The target is a winged helix DNA-binding protein from Hyphomicrobiales.

Target sequence: MKASRAILRADDEAEPADAAAASHASPVTARAGMDRSARIRAMLREHTMRSRLFRGSGLVDPGWNMLLDLMLAHLEGRQLYLSSLCVAAGQPITNGKRRVAQLIADGLVQRETDRADRRRVLVSLTQSGLERLSTYLDQIDRDDTGRRQA

Starting binder: SDEQIERAAEEFGMTPDEIRRAYERLGADEDFEYGEYAGLTADDRAYLRSRDIDPNRELIRQLREAFRRLRQ

Predicted complex (target, then binder):
């Protein structure tokens, strides 16, 4: 039942910046950002728990964890190196690099040589990857909004 | 064994000496710098800690797992 949301979106395009500046200086804006980041951190912790409990069973895909880490970095305004992404996904770096290459071939991830250190590689979501992950997370947030808004 | 060290070195993208030092340092957090053995910078370590990942413990955990899988 999300038809009213589409209607509200059309009405919300003119939302005034002065209301955001006066009312949303701190708690609301920080809470909304922390809510999505906190959700992603919880999903990453759940992924770690599955990795520990079902090691070697093929039930854990490091690629999903990598996409979540890249979204977390995007939300928090951080740059993320390829090596850090691999370690965070619990992968030996060589194996992690192969998985990232697959995500790049899928059009979800992009890489860039770091201008400050040309031996280092930065990784980020593509526009398509960002849009797909945002759509997924929006749906999860909508499902949870009825519970949390009370 | 030397065979376990070589397999771990290939798997983690580290030299055999780096793997050997990490294995010898299991539990010695002060003397082990994950960035030195995995090519991680201070920025890398800061990110990992923001994820509540201790880089040294994670490397040691991964090495213990690798050695367990290679053991006959």
């Amino acid at each position: 039942m999300k038809a009213s949301r589409a209607i509200l979106r059309a009405d919300d395009e003119a939302e005034p910046a002065d209301a955001a500046a006066a009312s949303h200086a701190s708690p609301v804006t920080a809470r909304a950002g922390m809510d999505r980041s906190a959700r992603i951190r919880a999903m990453l912790r759940e992924h770690t728990m599955r990795s520990r409990l079902f090691r070697g069973s093929g039930l854990v895909d490091p690629g999903w964890n990598m996409l979540l880490d890249l979204m977390l970095a995007h939300l928090e305004g951080r740059q993320l190196y390829l090596s850090s992404l691999c370690v965070a996904a619990g992968q030996p770096i060589t194996n992690g690099k192969r998985r990232v290459a697959q995500l790049i071939a899928d059009g979800l991830v992009q890489r860039e040589t770091d201008r400050a250190d040309r031996r280092r590689v930065l990784v980020s979501l593509t526009q398509s990857g960002l849009e797909r992950l945002s759509t997924y997370l929006d749906q999860i947030d909508r499902d949870d909004t009825g519970r949390r808004q009370a | 064994s030397d065979e376990q060290i070589e397999r771990a070195a290939e798997e983690f993208g580290m030299t055999p000496d780096e793997i050997r030092r990490a294995y010898e340092r299991l539990g010695a957090d002060e003397d082990f710098e994950y960035g030195e053995y995995a090519g991680l910078t201070a920025d890398d370590r800061a990110y990992l800690r923001s994820r509540d990942i201790d880089p040294n413990r994670e490397l040691i955990r991964q090495l213990r797992e690798a050695f367990r899988r290679l053991r006959q």

Every structure here is modeled, so each effect on binding is a prediction rather than a measurement.

## Design 1

Q: The starting binder is our first reference. Its Tyr34 and Thr41 rest against target Val87 and Arg120, Ser50's backbone hydrogen-bonds to target Arg41, and Glu65 pairs with target Arg55. Is p.Tyr34Asp + p.Thr41Met + p.Ser50Tyr + p.Glu65Arg predicted to bind better, worse or the same?

A: Worse, with no reliable placement on the target. Turning a salt bridge into an encounter between two arginines may contribute.

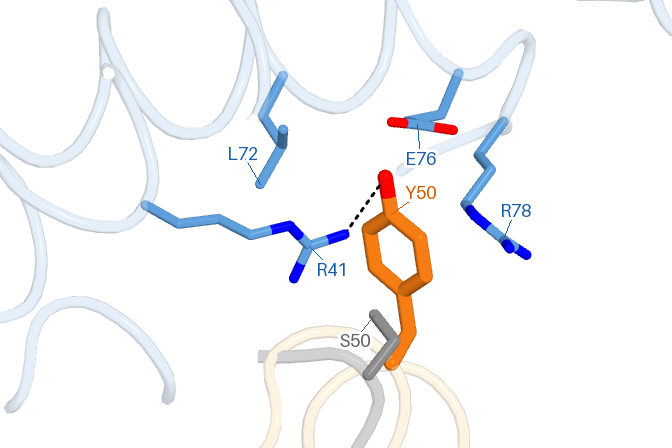
p.Ser50Tyr near target Arg41, Leu72, Glu76 and Arg78, with the old side chain gray, the new one orange and the target blue. Each close-up shows one of several predicted models, with close polar atoms joined by dashes; only those that persist from model to model count as bonds in the text.

## Design 2

Q: Of the binder residues replaced in p.Arg7Glu + p.Tyr34Phe + p.Tyr37Leu + p.Asn56Phe, only Tyr34 has a lasting contact, with target Val87. What is the predicted verdict?

A: Detrimental. The binding mode becomes uncertain. Phenylalanine keeps the ring that meets the valine, so the contacts offer little explanation.

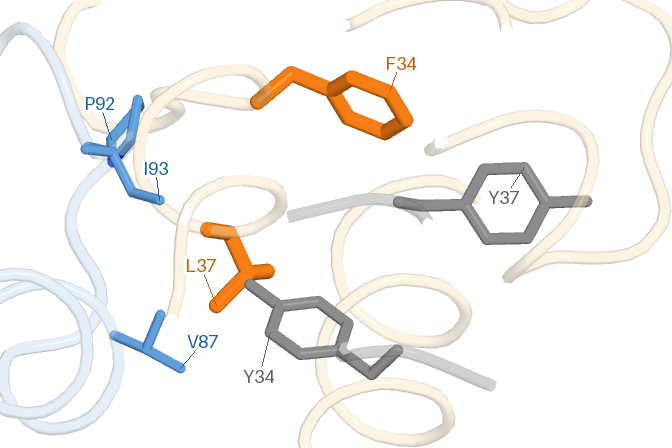
p.Tyr34Phe + p.Tyr37Leu overlaid on the reference pose, near target Val87, Pro92 and Ile93.

## Design 3

Q: Binder Glu11 and Phe12 lean on target Pro92, Ala38 grazes target Ile93, and Leu48 covers target Val87 and Ala88. Is p.Glu11Val + p.Phe12Tyr + p.Ala38Leu + p.Leu48Ser a predicted gain, loss or neutral change?

A: A loss, without a dependable pose. Small, polar serine is plausibly a poor substitute for leucine on that greasy patch.

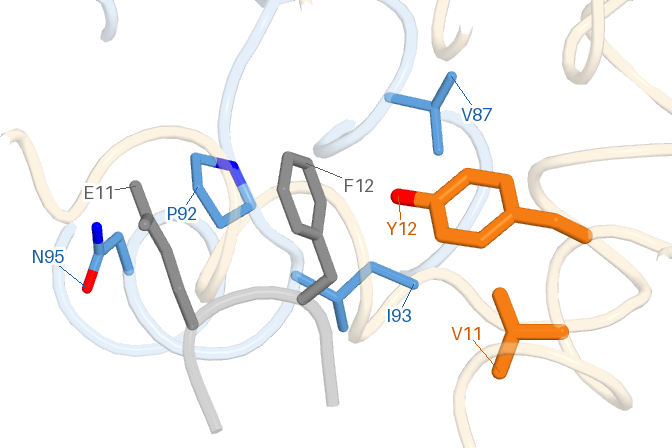
p.Glu11Val + p.Phe12Tyr overlaid on the reference pose, near target Val87, Pro92 and Ile93.

## Design 4

Q: Binder Glu11 meets target Pro92, Arg51 lies along target Leu44 and pairs with Asp69, Ile53 touches target Ala88, and Arg68 sits near the like-charged target Arg55. How should p.Glu11Leu + p.Arg51Ala + p.Ile53Ala + p.Arg68Met compare with the reference?

A: It is predicted to bind worse, and its placement is unclear. Losing the salt bridge and nonpolar bulk may outweigh any relief from repulsion.

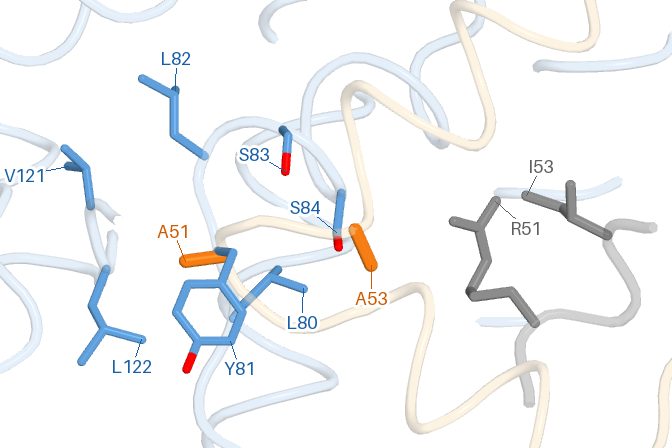
p.Arg51Ala + p.Ile53Ala overlaid on the reference pose, with target Leu80, Tyr81, Ser83 and Ser84.

## Design 5

Q: Binder Glu11 touches target Pro92 and Gly13 brushes target Thr94, while Asp31 and Ala46 have no regular partner. What is the modeled verdict on p.Glu11Met + p.Gly13Glu + p.Asp31Pro + p.Ala46Glu?

A: Beneficial, and all four edits enter the reference. Met11, in the first helix, forms backbone-to-backbone hydrogen bonds with target Ile93 and Thr94. In the following loop, Glu13 lies against target Ile93 and makes a salt bridge with Lys97. Pro31 and Glu46 stay out of the interface, so the new polar contacts are the likeliest explanation.

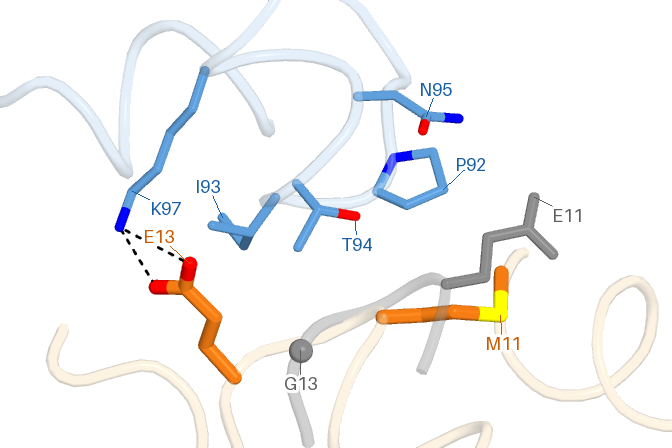
p.Glu11Met + p.Gly13Glu beside target Pro92, Ile93, Thr94 and Lys97.

## Design 6

Q: Binder Phe12 contacts target Pro92, Leu40 meets target Ser83, and Arg51 engages target Leu44 and Asp69; Tyr34 now lacks a consistent partner. Would the model label p.Phe12Leu + p.Tyr34Phe + p.Leu40Met + p.Arg51Lys a gain, a loss or neutral?

A: A large loss, with no trustworthy pose. The swaps look conservative, but lysine may not reproduce arginine's reach and forked hydrogen bonding.

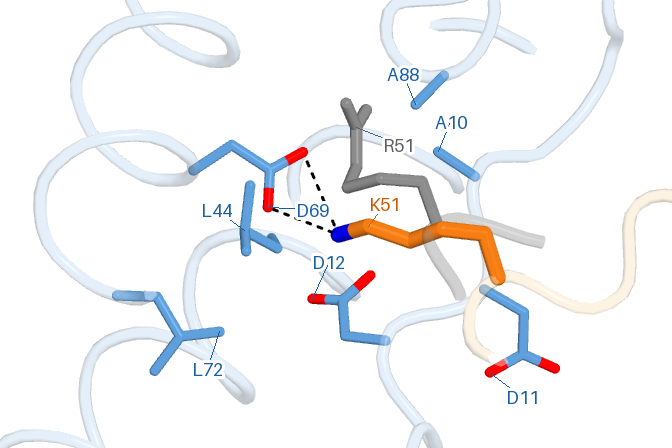
p.Arg51Lys near target Leu44, Asp69, Leu72 and Ala88.

## Design 7

Q: Binder Glu10 skims target Thr94, Glu13 engages target Ile93 and Lys97, Leu48 covers target Val87 and Ala88, and Glu46 is free. Is p.Glu10Arg + p.Glu13Gln + p.Glu46Asp + p.Leu48Ala expected to bind better, worse or the same?

A: Worse, and the complex is poorly defined. Glutamine cannot form the salt bridge and alanine offers less nonpolar surface; either could matter.

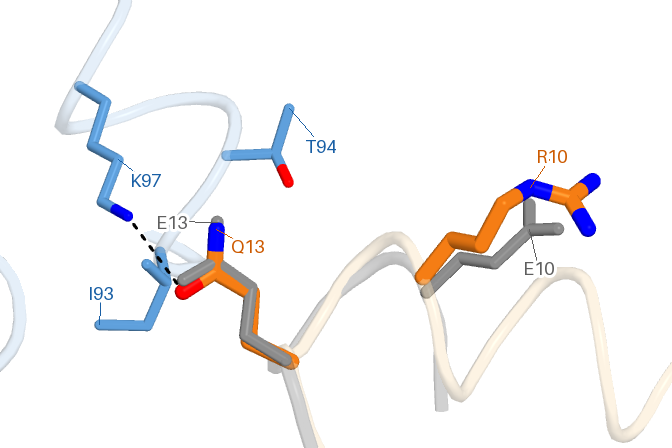
p.Glu13Gln + p.Glu10Arg near target Ile93, Thr94 and Lys97.

## Design 8

Q: Binder Phe12 sits against target Pro92, while Gln4 and Arg21 make no sustained contact. What verdict is predicted for p.Gln4Ala + p.Phe12Gln + p.Arg21Glu?

A: Beneficial, so this becomes the reference. Gln12 keeps the proline contact, and the other new residues remain unengaged. Binder Gln62 now touches Pro92 and hydrogen-bonds to the backbone of target Gly90, although binder Asp44 loses its bond to target Ser84. Perhaps slim, flexible glutamine lets this target loop settle more closely than a ring does.

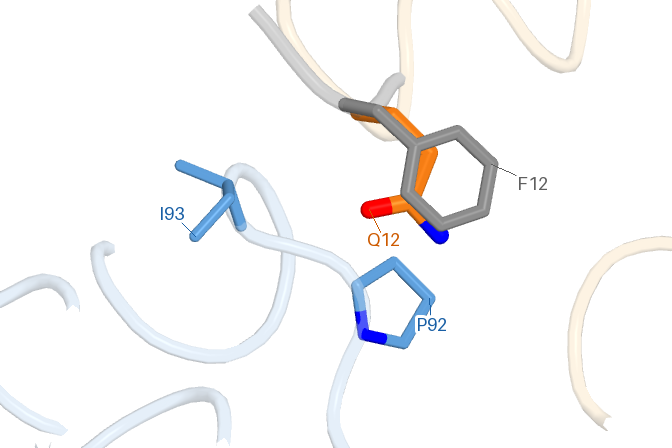
p.Phe12Gln beside target Pro92 and Ile93.

## Design 9

Q: The backbone of binder Glu10 bonds to target Thr94, Asp44 nestles against target Tyr81 and Ser84, Ile53 meets target Ala88, and Glu65 grazes target Arg55. Is p.Glu10Arg + p.Asp44Glu + p.Ile53Ser + p.Glu65Lys a computed gain, loss or neutral change?

A: A large loss, leaving the pose unresolved. A longer acid may fit poorly at 44, and serine gives up isoleucine's hydrophobic contact.

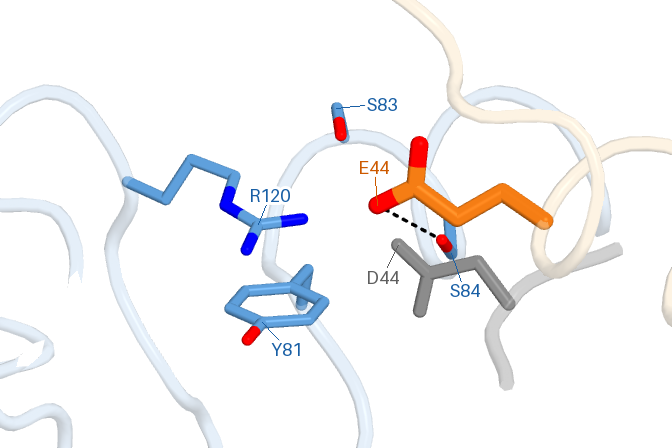
p.Asp44Glu near target Tyr81, Ser83, Ser84 and Arg120.

## Design 10

Q: Binder Glu13 pairs with target Lys97, Leu40 lies on target Ser83 and Ser84, and Arg61 and Glu65 are near target Arg55. Does the model rate p.Glu13Lys + p.Leu40Lys + p.Arg61Lys + p.Glu65Asp better, worse or the same?

A: Far worse, with no convincing arrangement. The new lysines at 13 and 40 could be repelled by target Lys97 and Arg120.

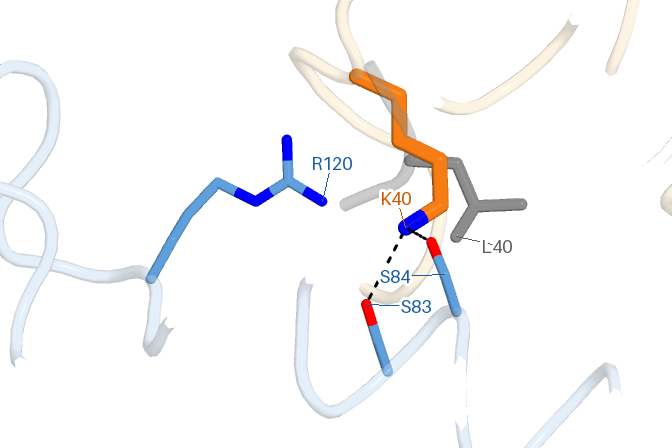
p.Leu40Lys near target Ser83, Ser84 and Arg120.

## Design 11

Q: Binder Gln12 touches target Pro92 and Glu13 holds target Ile93 and Lys97; Glu6 and Leu26 are uninvolved. What is the expected verdict on p.Glu6Arg + p.Gln12Phe + p.Glu13Gly + p.Leu26Met?

A: Strongly detrimental. The binder shifts, and although Phe12 still reaches Pro92, Gly13 loses its partners. Binder Asp44 regains target Ser84, but hydrogen bonds from binder Ala38 to target Ser83 and binder Gln62 to target Gly90 disappear. Undoing two earlier edits together probably loosens the interface.

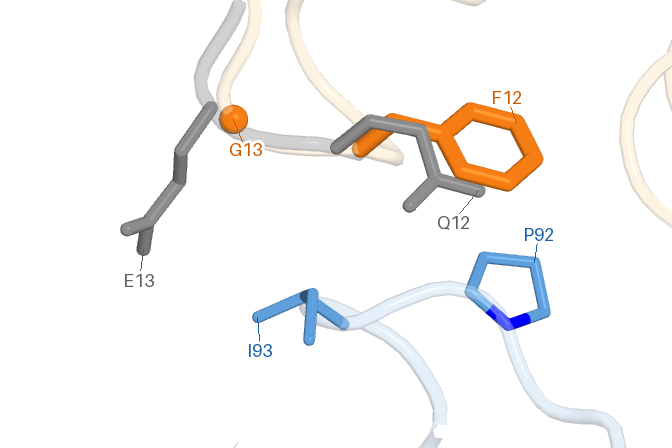
p.Glu13Gly + p.Gln12Phe near target Pro92 and Ile93, with the old binder overlaid on the new pose.

## Design 12

Q: Binder Glu13 pairs with target Lys97, Gly39 and Thr41 brush target Arg120, and Asp44 meets target Tyr81 and Ser84. Is p.Glu13Trp + p.Gly39Thr + p.Thr41Trp + p.Asp44Thr a predicted gain, loss or neutral change?

A: A large loss, and no pose is credible. Removing acids near basic target residues while adding bulk to the binder's loops is a plausible cause.

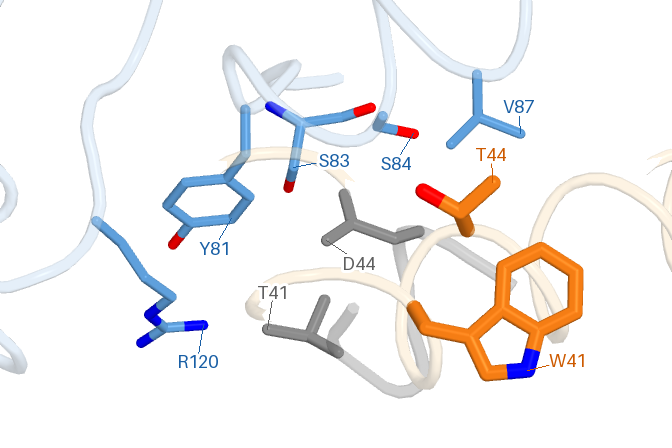
p.Asp44Thr + p.Thr41Trp overlaid on the reference pose, near target Tyr81, Ser84 and Arg120.

## Design 13

Q: Binder Gln12 contacts target Pro92, Thr41 lightly touches target Tyr81 and Arg120, and Ala66 has no partner. Is p.Gln12Phe + p.Thr41Met + p.Ala66Phe predicted to be better, worse or the same?

A: Far worse. The binder moves, Phe12 meets target Ile93 instead, and Met41 only skims the surface. Binder Met11 loses Pro92 and its backbone pairing with target Ile93 and Thr94. Both returns to phenylalanine accompany a shift, suggesting that glutamine fits better here.

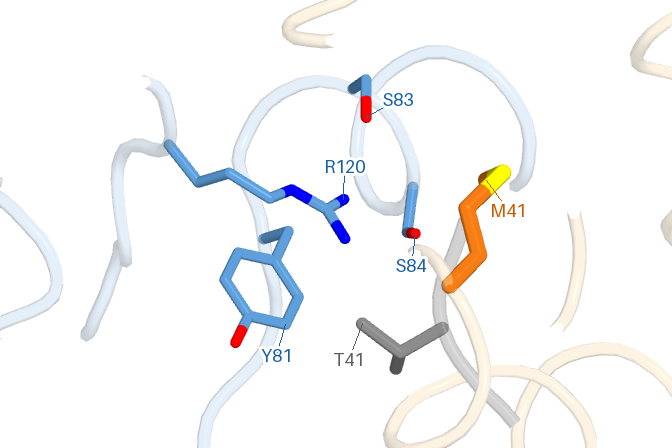
p.Thr41Met near target Tyr81, Ser83, Ser84 and Arg120.

## Design 14

Q: Binder Glu13 engages target Ile93 and Lys97, Glu58 grazes target Val87 and Gly90, and Ile60 makes no stable contact. What is the computed verdict on p.Glu13Gly + p.Glu58Thr + p.Ile60Glu?

A: Strongly detrimental, with the placement in doubt. Every design that replaces Glu13 has fallen behind, which points to its salt bridge, although other edits always come along.

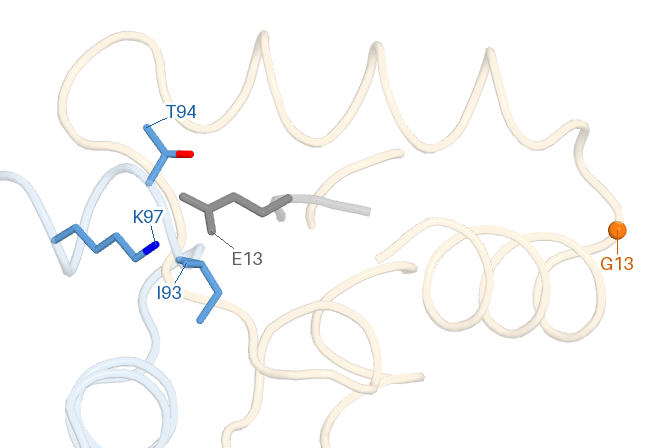
p.Glu13Gly overlaid on the reference pose, near target Ile93, Thr94 and Lys97.

## Design 15

Q: The backbone of binder Ala38 bonds to target Ser83. Binder Tyr34 and Pro55 brush target Val87, and Glu65 brushes target Arg55. Is p.Tyr34Trp + p.Ala38Thr + p.Pro55His + p.Glu65Gly a modeled gain, loss or neutral change?

A: A large loss, without a settled binding mode. Bigger side chains may crowd the surface around Val87, and glycine may weaken the binder's last helix.

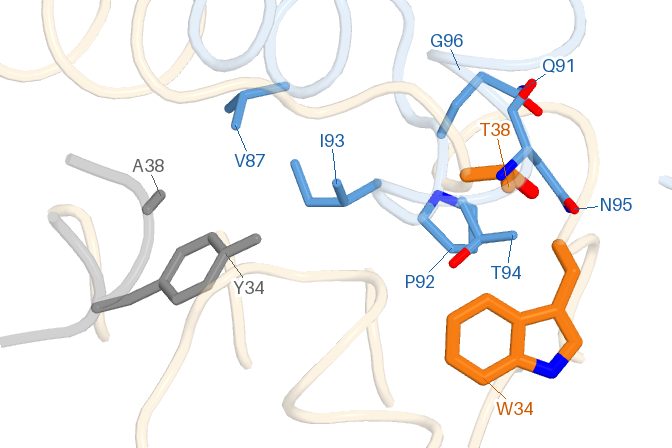
p.Ala38Thr + p.Tyr34Trp overlaid on the reference pose, near target Val87, Pro92 and Ile93.

## Design 16

Q: Binder Met11 rests on target Pro92 and bonds to Ile93 and Thr94. Binder Tyr34 skims target Val87 and Ile93, and Thr41 skims target Tyr81 and Arg120. Should p.Met11Ile + p.Tyr34Glu + p.Thr41Gln bind better, worse or the same?

A: Far worse, by prediction. Gln41 settles against Arg120, but neither Ile11 nor Glu34 keeps a contact. Isoleucine branches close to the backbone and may disturb the hydrogen bonding that methionine allows.

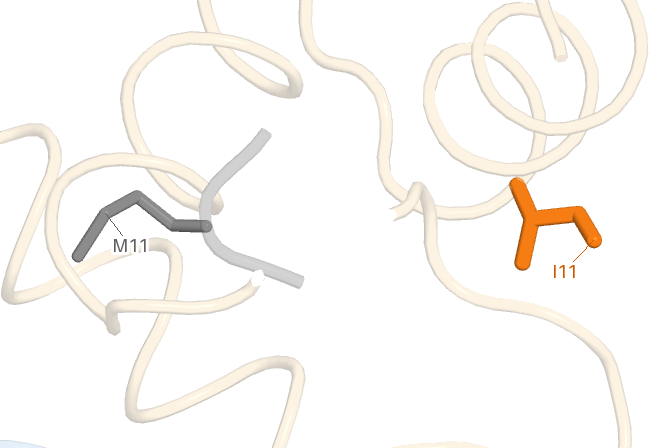
p.Met11Ile, with the old binder overlaid on the new pose and no target residue close enough to draw.

## Design 17

Q: In the binder's last helix, Pro55 and Glu58 both graze target Val87, and Glu58 also brushes Gly90. Binder Asp29 and Glu36 have no lasting partners. What is the predicted verdict on p.Asp29Gly + p.Glu36Ala + p.Pro55Ala + p.Glu58Val?

A: Beneficial, and all four edits carry forward. Val58 sits firmly against Val87, while Ala55 still only grazes it. Binder Tyr37 and Ala38 gain contacts with target Val87 and Ile93, respectively, and binder Asp44 again hydrogen-bonds to target Ser84, though some packing on target Ser84 and Leu72 is lost. Replacing a charge with a nonpolar group beside Val87 probably helps, but no design isolates it.

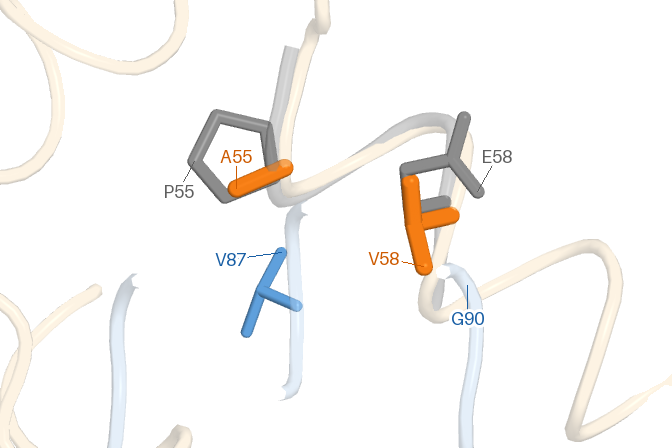
p.Glu58Val + p.Pro55Ala beside target Val87 and Gly90.

## Design 18

Q: Binder Ala38 bonds through its backbone to target Ser83 and touches Ile93. Binder Thr41 just reaches target Arg120, and Tyr23 is outside the interface. Is p.Tyr23Phe + p.Ala38Val + p.Thr41Leu an expected gain, loss or neutral change?

A: A large loss, with no reliable pose. Leucine, threonine and now valine at 38 all appear in losing designs, hinting that space there is tight.

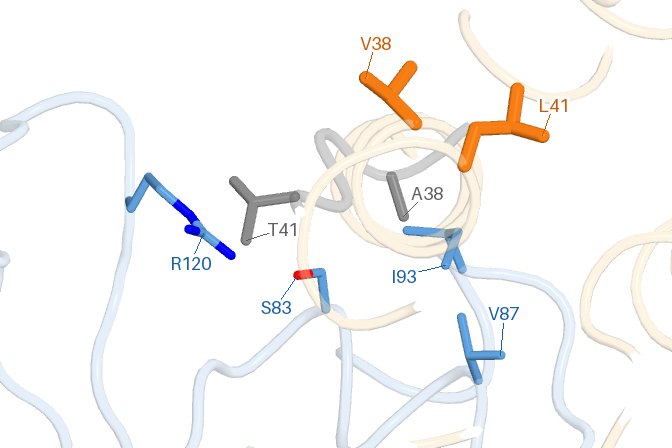
p.Ala38Val + p.Thr41Leu overlaid on the reference pose, near target Ser83, Val87, Ile93 and Arg120.

## What the target wants

The best overall is design 17, which includes the edits from designs 5 and 8. It is predicted to bind far better than the starting binder, with a confidently modeled interface.

Final binder: SDEAIERAAEMQEMTPDEIREAYERLGAGEPFEYGAYAGLTADDREYLRSRDIDANRVLIRQLREAFRRLRQ

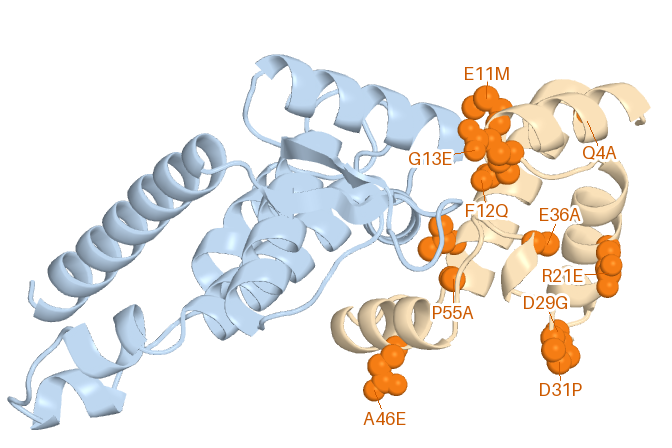
The final complex, with the target pale blue, the binder pale orange and side chains that differ from the start as orange spheres.

Because edits always come in groups, preferences at single positions are inferences. Along the target's Pro92 to Lys97 stretch, the predictions favor methionine at binder position 11 with its backbone paired, glutamine at 12, and glutamate at 13 facing Lys97. Binder Gln62 adds a hydrogen bond to the backbone of target Gly90.

Around target Val87 and Ala88, they favor nonpolar cover from binder Tyr37, Leu40, Leu48, Ile53 and Val58, with a small alanine at 38 whose backbone reaches target Ser83.

Polar partners complete the modeled interface. Binder Asp44 meets target Ser84 and Arg120, binder Tyr47 and Arg51 share target Asp69, and the backbone of binder Ser50 bonds to target Arg41.

The predictions argue against removing the acid at binder position 13, returning a ring to 12, enlarging 38, shrinking 48 or 53, and replacing Asp44 or Arg51, even with residues of the same charge.